Substitutions in a minibinder against a cold shock domain-containing protein

The target was a cold shock domain-containing protein from Actinomycetota.

Target sequence: MQGKMLWFNEEKEHGFILTDEGERLYVHRDGFSPGEIPVGRCAHLAVQFEVVEENGERRASGVSAISKDPSPRARRRGASRAAS

Starting binder sequence: GLSPAEAARAIARVFRRNMRRLERIVRRVGGFDVESYRRRMGPATFDGLLDLQELIQEVIDHIPRTRRNRRLIRELYEAREELVQEYMRLKRQ

Structure prediction before any mutation:
């Protein structure tokens, strides 16, 4: 399933995804794949994920950025405009 | 857990409190049309709480990052977090 990050709060360790089907889907830090936790502002970051149900509540699991080519150097902000 | 009537009242209280909080902050910022935001809000339901948290995020995204607004921005982040926590609590219910 695909969508985009609405926001993620690093201190509180959670956020929301807008799925391509229009659902506002909760995500906890533990719902990200290893190394995929957003750093800094992530609004509009394209993601792929699975939906799971815990205690009757839907949430994202296995969340990772939709990126074809991992950057050879980490960039802190604004330097990359590669979509997809 | 809560009966359907109790849940509806709890959701309405959370919605009204947070809408009033957002309106108060937005009026202090200036340049936002509070009535336009209010008209965009649906009923006080679980989906209505999510609409409200997205509206708070929209304000966060558009508020000028001035020194004067620094405290107001912090208040907006706190408001969104508290709203999300109340939403999650009611959902677990």

All structures and changes in binding described here were predicted by computation, and none was checked by measurement.

The first design, E81K, was predicted to bind far worse than the starting binder. E81, on the binder's fourth helix, had rested against target K12 and formed a hydrogen bond with target H14. With lysine there, the binder could not be placed reliably on the target. A positive charge beside K12 and the loss of a hydrogen bond acceptor for H14 were both plausible causes.

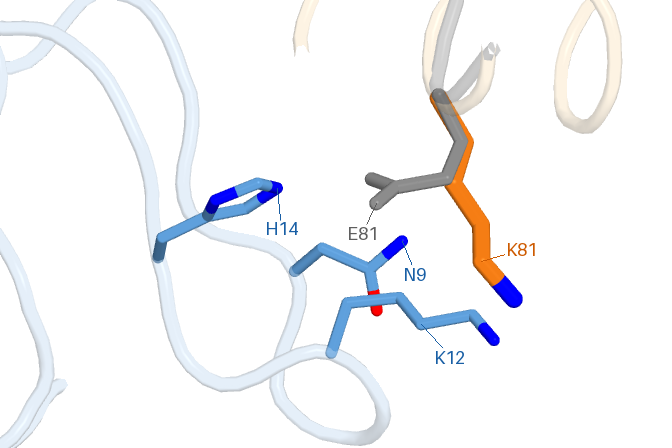
E81K laid onto the earlier pose, with the old side chain in gray, the new one in orange and target N9, K12 and H14 in blue. These views use one predicted model apiece and draw its polar contacts as dashes; the text counts only contacts that most of the models share.

Pairing L50I with E81I also ranked far worse than the start. L50, on the binder's third helix, had lain against target F16 and R24, but the variant gave no dependable pose to compare. Isoleucine branches closer to the backbone than leucine, and at position 81 it offers neither charge nor a side-chain hydrogen bond. Either substitution could have been responsible.

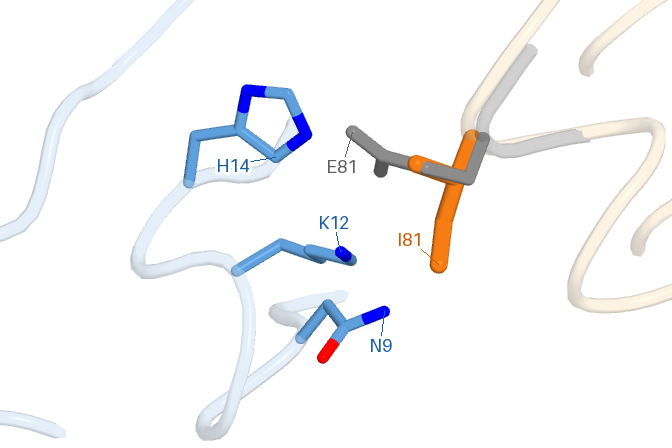
E81I laid onto the earlier pose, near target N9, K12 and H14.

With V84W, computed binding went down sharply. The binder's valine, on the fourth helix, had sat against the rings of target W7 and F16, and no convincing complex emerged with tryptophan. The much larger side chain probably did not fit against these aromatics. The starting sequence remained the working design.

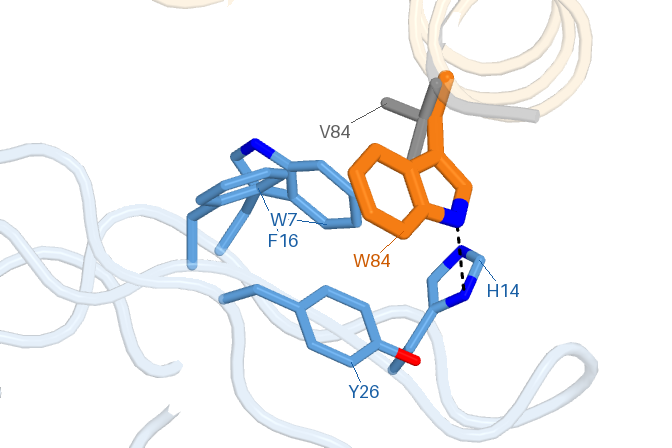
V84W with target W7, H14, F16 and Y26.

M88F, a turn further along the same helix, was predicted to improve binding. Methionine had touched target Y26, whereas phenylalanine kept that contact and also reached target F16 and E57. A flat, rigid ring likely covered this aromatic surface better than a flexible chain did. M88F entered the working design.

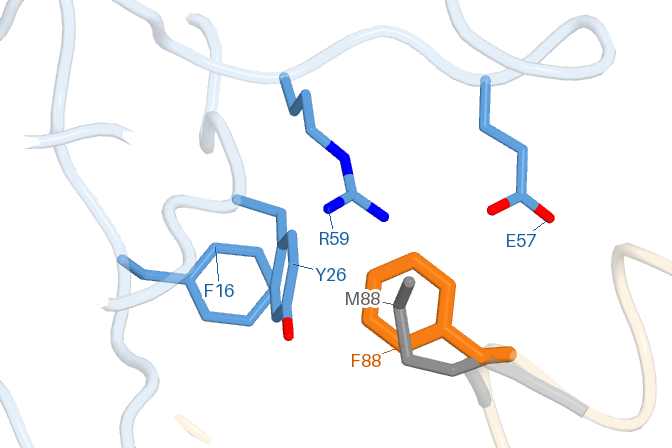
M88F with target F16, Y26, E57 and R59.

On the third helix, D51S was predicted to be deleterious. The binder's aspartate had formed a salt bridge with target R24, which serine only grazed, and a backbone hydrogen bond between binder D47 and R24 disappeared as well. A small, uncharged side chain seemed to give the arginine too little support, and D51 stayed.

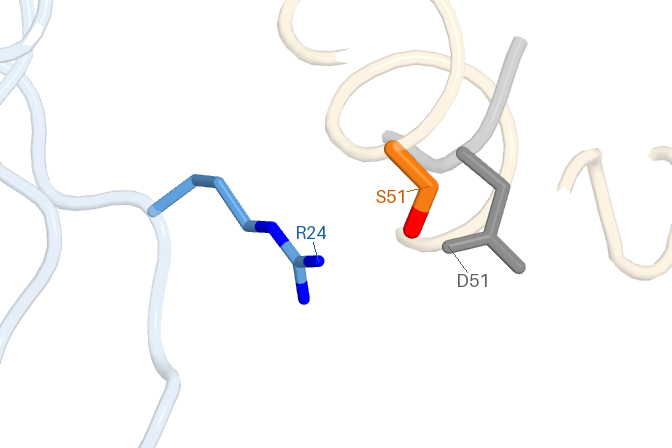
D51S with target R24.

The substitution H62E was predicted to be neutral. Neither histidine nor glutamate at this third-helix position made lasting contact with the target, which may be why the added charge mattered so little. The working design was left unchanged.

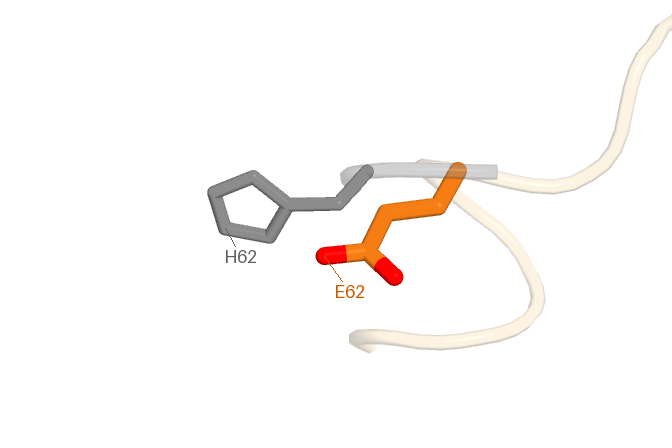
H62E, with no target residue close enough to be drawn.

The design carrying R92N ranked worse and was dropped. R92, near the end of the binder's fourth helix, had made a salt bridge with target E57, and the shorter, neutral asparagine scarcely reached that residue. Binder K91 formed its own salt bridge with E57, but apparently this did not make up for the arginine.

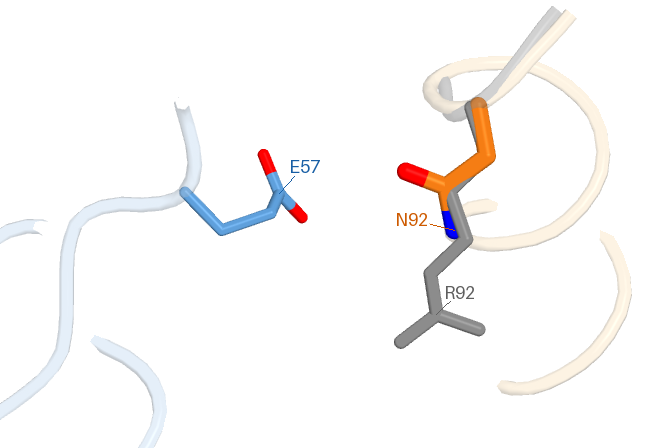
R92N with target E57.

Together, Y37A and L72Y were predicted to improve binding greatly. Position 37 lay on the binder's second helix and position 72 on its fourth, and neither had steady contact with the target before or after. Elsewhere, binder Q53 lost its hydrogen bond to target W7, and binder V84 lost its contact with target F16. The contacts therefore did not explain the gain. The helices may have settled differently against one another, but that was conjecture, and neither substitution was tested alone. Both were carried forward alongside M88F.

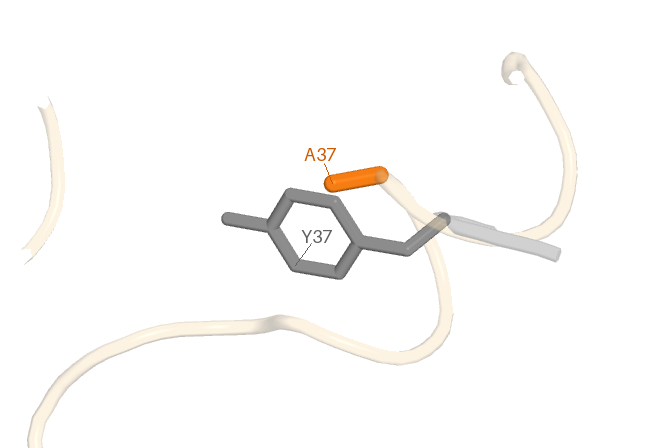
Y37A, with no target residue near enough to show.

R80Y was predicted to impair binding severely. The binder's arginine, on the fourth helix, had lain against target W7, and the tyrosine variant had no trustworthy bound arrangement. Arginine can lay both its flexible chain and its positive charge against a tryptophan ring, a fit that the stiffer, neutral tyrosine perhaps could not reproduce. R80 was retained.

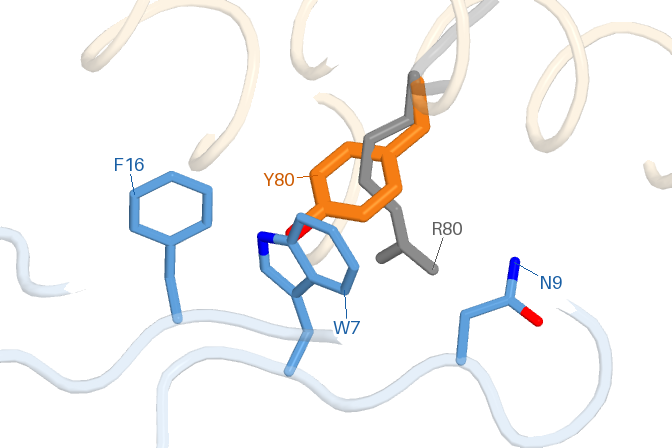
R80Y laid onto the earlier pose, with target W7, N9 and F16.

Computed binding went up with Q57S, on the third helix. Glutamine and serine both touched target W7, and the visible difference came a turn away, where binder D61 exchanged its salt bridge with target R41 for a backbone hydrogen bond. The smaller residue may have let this end of the helix sit more comfortably on the target. Q57S joined the working design.

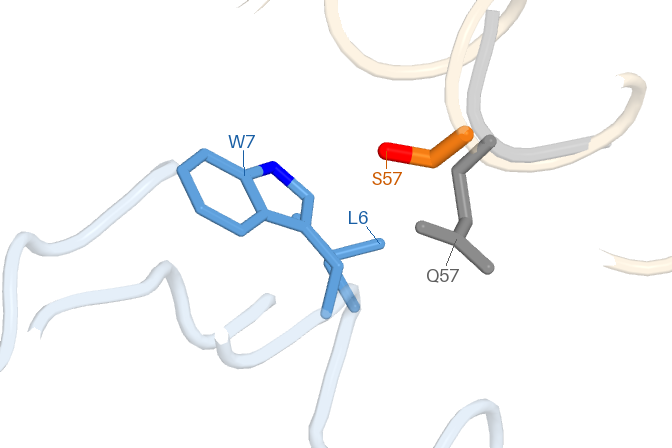
Q57S with target L6 and W7.

D51Y ranked about level with the working design and was not adopted. Tyrosine leaned on target R24 in place of the aspartate's salt bridge. Binder D47 also lost its salt bridge to R24, binder E54 stopped packing against that arginine, and binder F88 lost touch with target F16. Set beside D51S, this suggested that position 51 needed to engage R24 substantially, and that a broad ring could serve about as well as a negative charge.

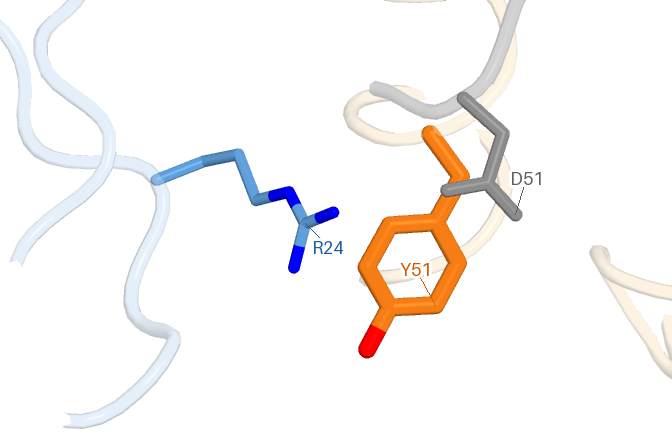
D51Y with target R24.

The next design combined D61Y, H62D, R80M and E81Y, and was predicted to bind far worse. In a shifted pose, binder Y61 touched target R41 without the former backbone hydrogen bond, while binder D62 gained a salt bridge to it. Binder M80 still met target W7, and binder Y81 lay against target K12 and H14 but lacked the hydrogen bond to the histidine.

Elsewhere, binder V84 reached target Y26 and binder R65 moved clear of the like charge of target R41, but target R24 lost its salt bridge with binder D47 and its packing with binder E54. The result agreed with the earlier losses on replacing E81, although no single substitution could be blamed. Attractive new contacts did not guarantee a better prediction, and the whole set was discarded.

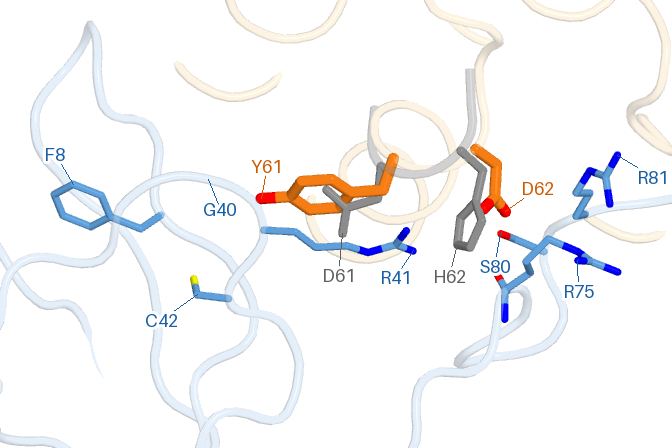
D61Y and H62D, with the old binder laid onto the new pose, near target residues including F8, G40, R41 and C42.

Another combination, E35A, G42D, Q53M and H62E, was predicted to be beneficial. On the binder's third helix, Q53 had only brushed target W7 and F16, whereas methionine packed against both, as suits a flexible, nonpolar side chain beside aromatic rings. Binder positions 35 on the second helix, 42 in a loop and 62 made no persistent target contact in either form. Q53M was thus the likeliest contributor, especially as H62E had been neutral earlier, but it was never isolated. All four substitutions passed into the working design.

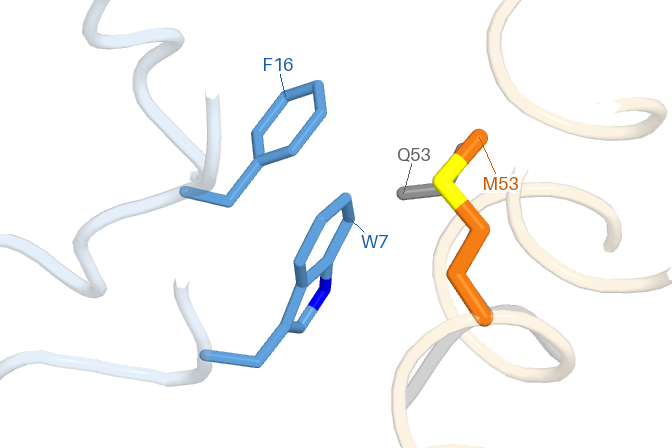
Q53M with target W7 and F16.

E82D left computed binding essentially unchanged. Although next to binder E81 on the fourth helix, position 82 did not steadily engage the target with either acidic residue. Binder V84 lost a contact with target H14, at no evident cost. The substitution was not kept.

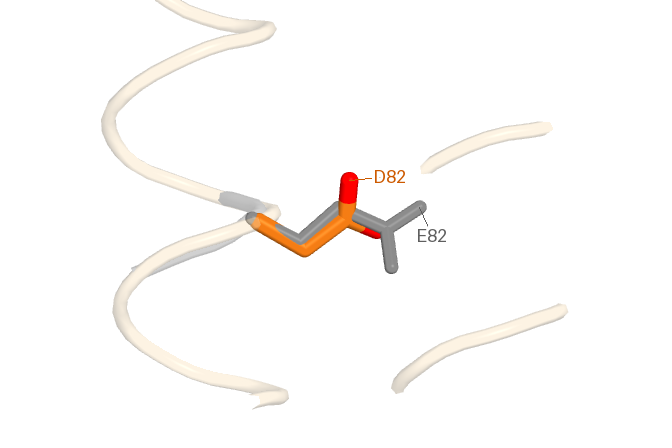
E82D, with the old binder laid onto the new pose and no target residue close enough to be drawn.

A35E with Y77F ranked about the same as the working design. The first restored the binder's original glutamate, still without steady target contact. At position 77 on the fourth helix, phenylalanine rested on target N9 just as tyrosine had, suggesting that the ring sufficed without its hydroxyl. Neither was carried forward.

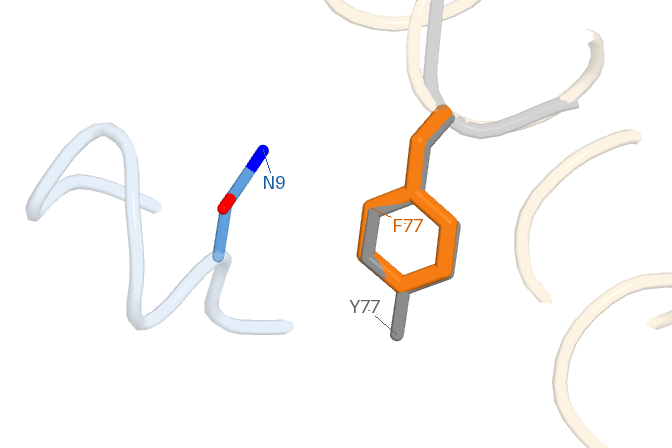
Y77F with target N9.

S57A was predicted to be neutral and was not retained. The pose shifted, but the binder's alanine touched target W7 as serine had. Taken with Q57S, this suggested that small size mattered more here than serine's ability to form hydrogen bonds.

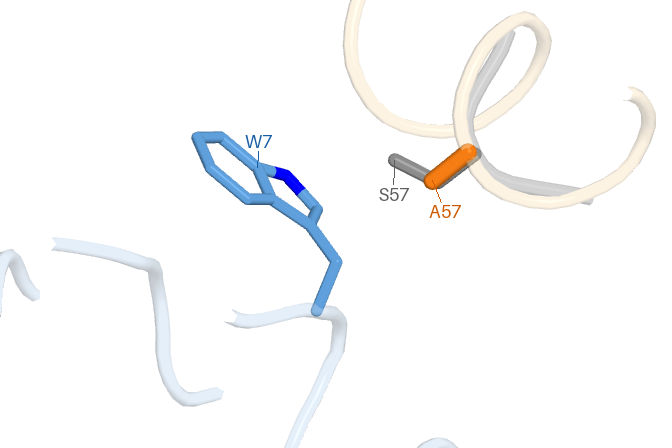
S57A with target W7.

The best design overall carried E35A, Y37A, G42D, Q53M, Q57S, H62E, L72Y and M88F. It was predicted to bind far better than the start, with a confidently modelled interface.

Final binder sequence: GLSPAEAARAIARVFRRNMRRLERIVRRVGGFDVASARRRMDPATFDGLLDLMELISEVIDEIPRTRRNRRYIRELYEAREELVQEYFRLKRQ

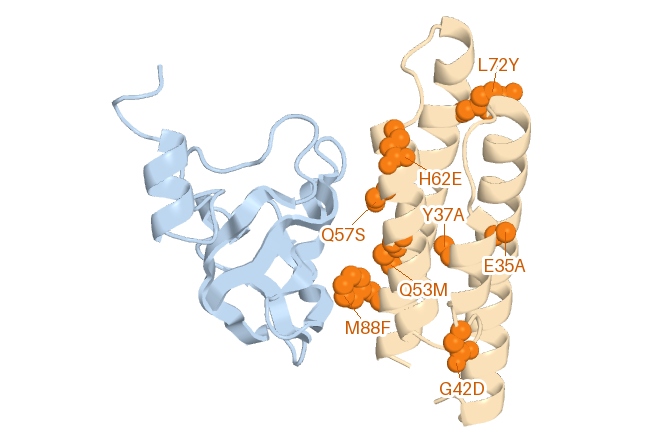
The whole final complex, with the target in pale blue, the binder in pale orange and the side chains that differ from the start as orange spheres.

Overall, the predictions favored a binder whose third and fourth helices covered the target's aromatic residues W7, F16 and Y26 with side chains of well-matched size. That meant phenylalanine at binder position 88, a compact valine at 84, arginine at 80 and a small serine or alanine at 57. Leucine at 50 and methionine at 53 completed this patch, though neither was tested alone, and either tyrosine or phenylalanine at 77 served against target N9. Away from the interface, alanine at 37 and tyrosine at 72 were strongly favored as a pair, for reasons the contacts did not reveal.

Around the aromatic patch, the predictions favored complementary polar partners: binder E81 for target K12 and H14, binder R92 for target E57, and binder D47, D51 and E54 around target R24, with tyrosine tolerated at 51. Binder D61 met target R41 in the best model. The changes to avoid, by these predictions, were a bulky tryptophan at binder position 84, tyrosine at 80, short neutral residues that fell out of close contact at 51 or 92, and replacement of E81, since every design lacking that glutamate ranked far worse.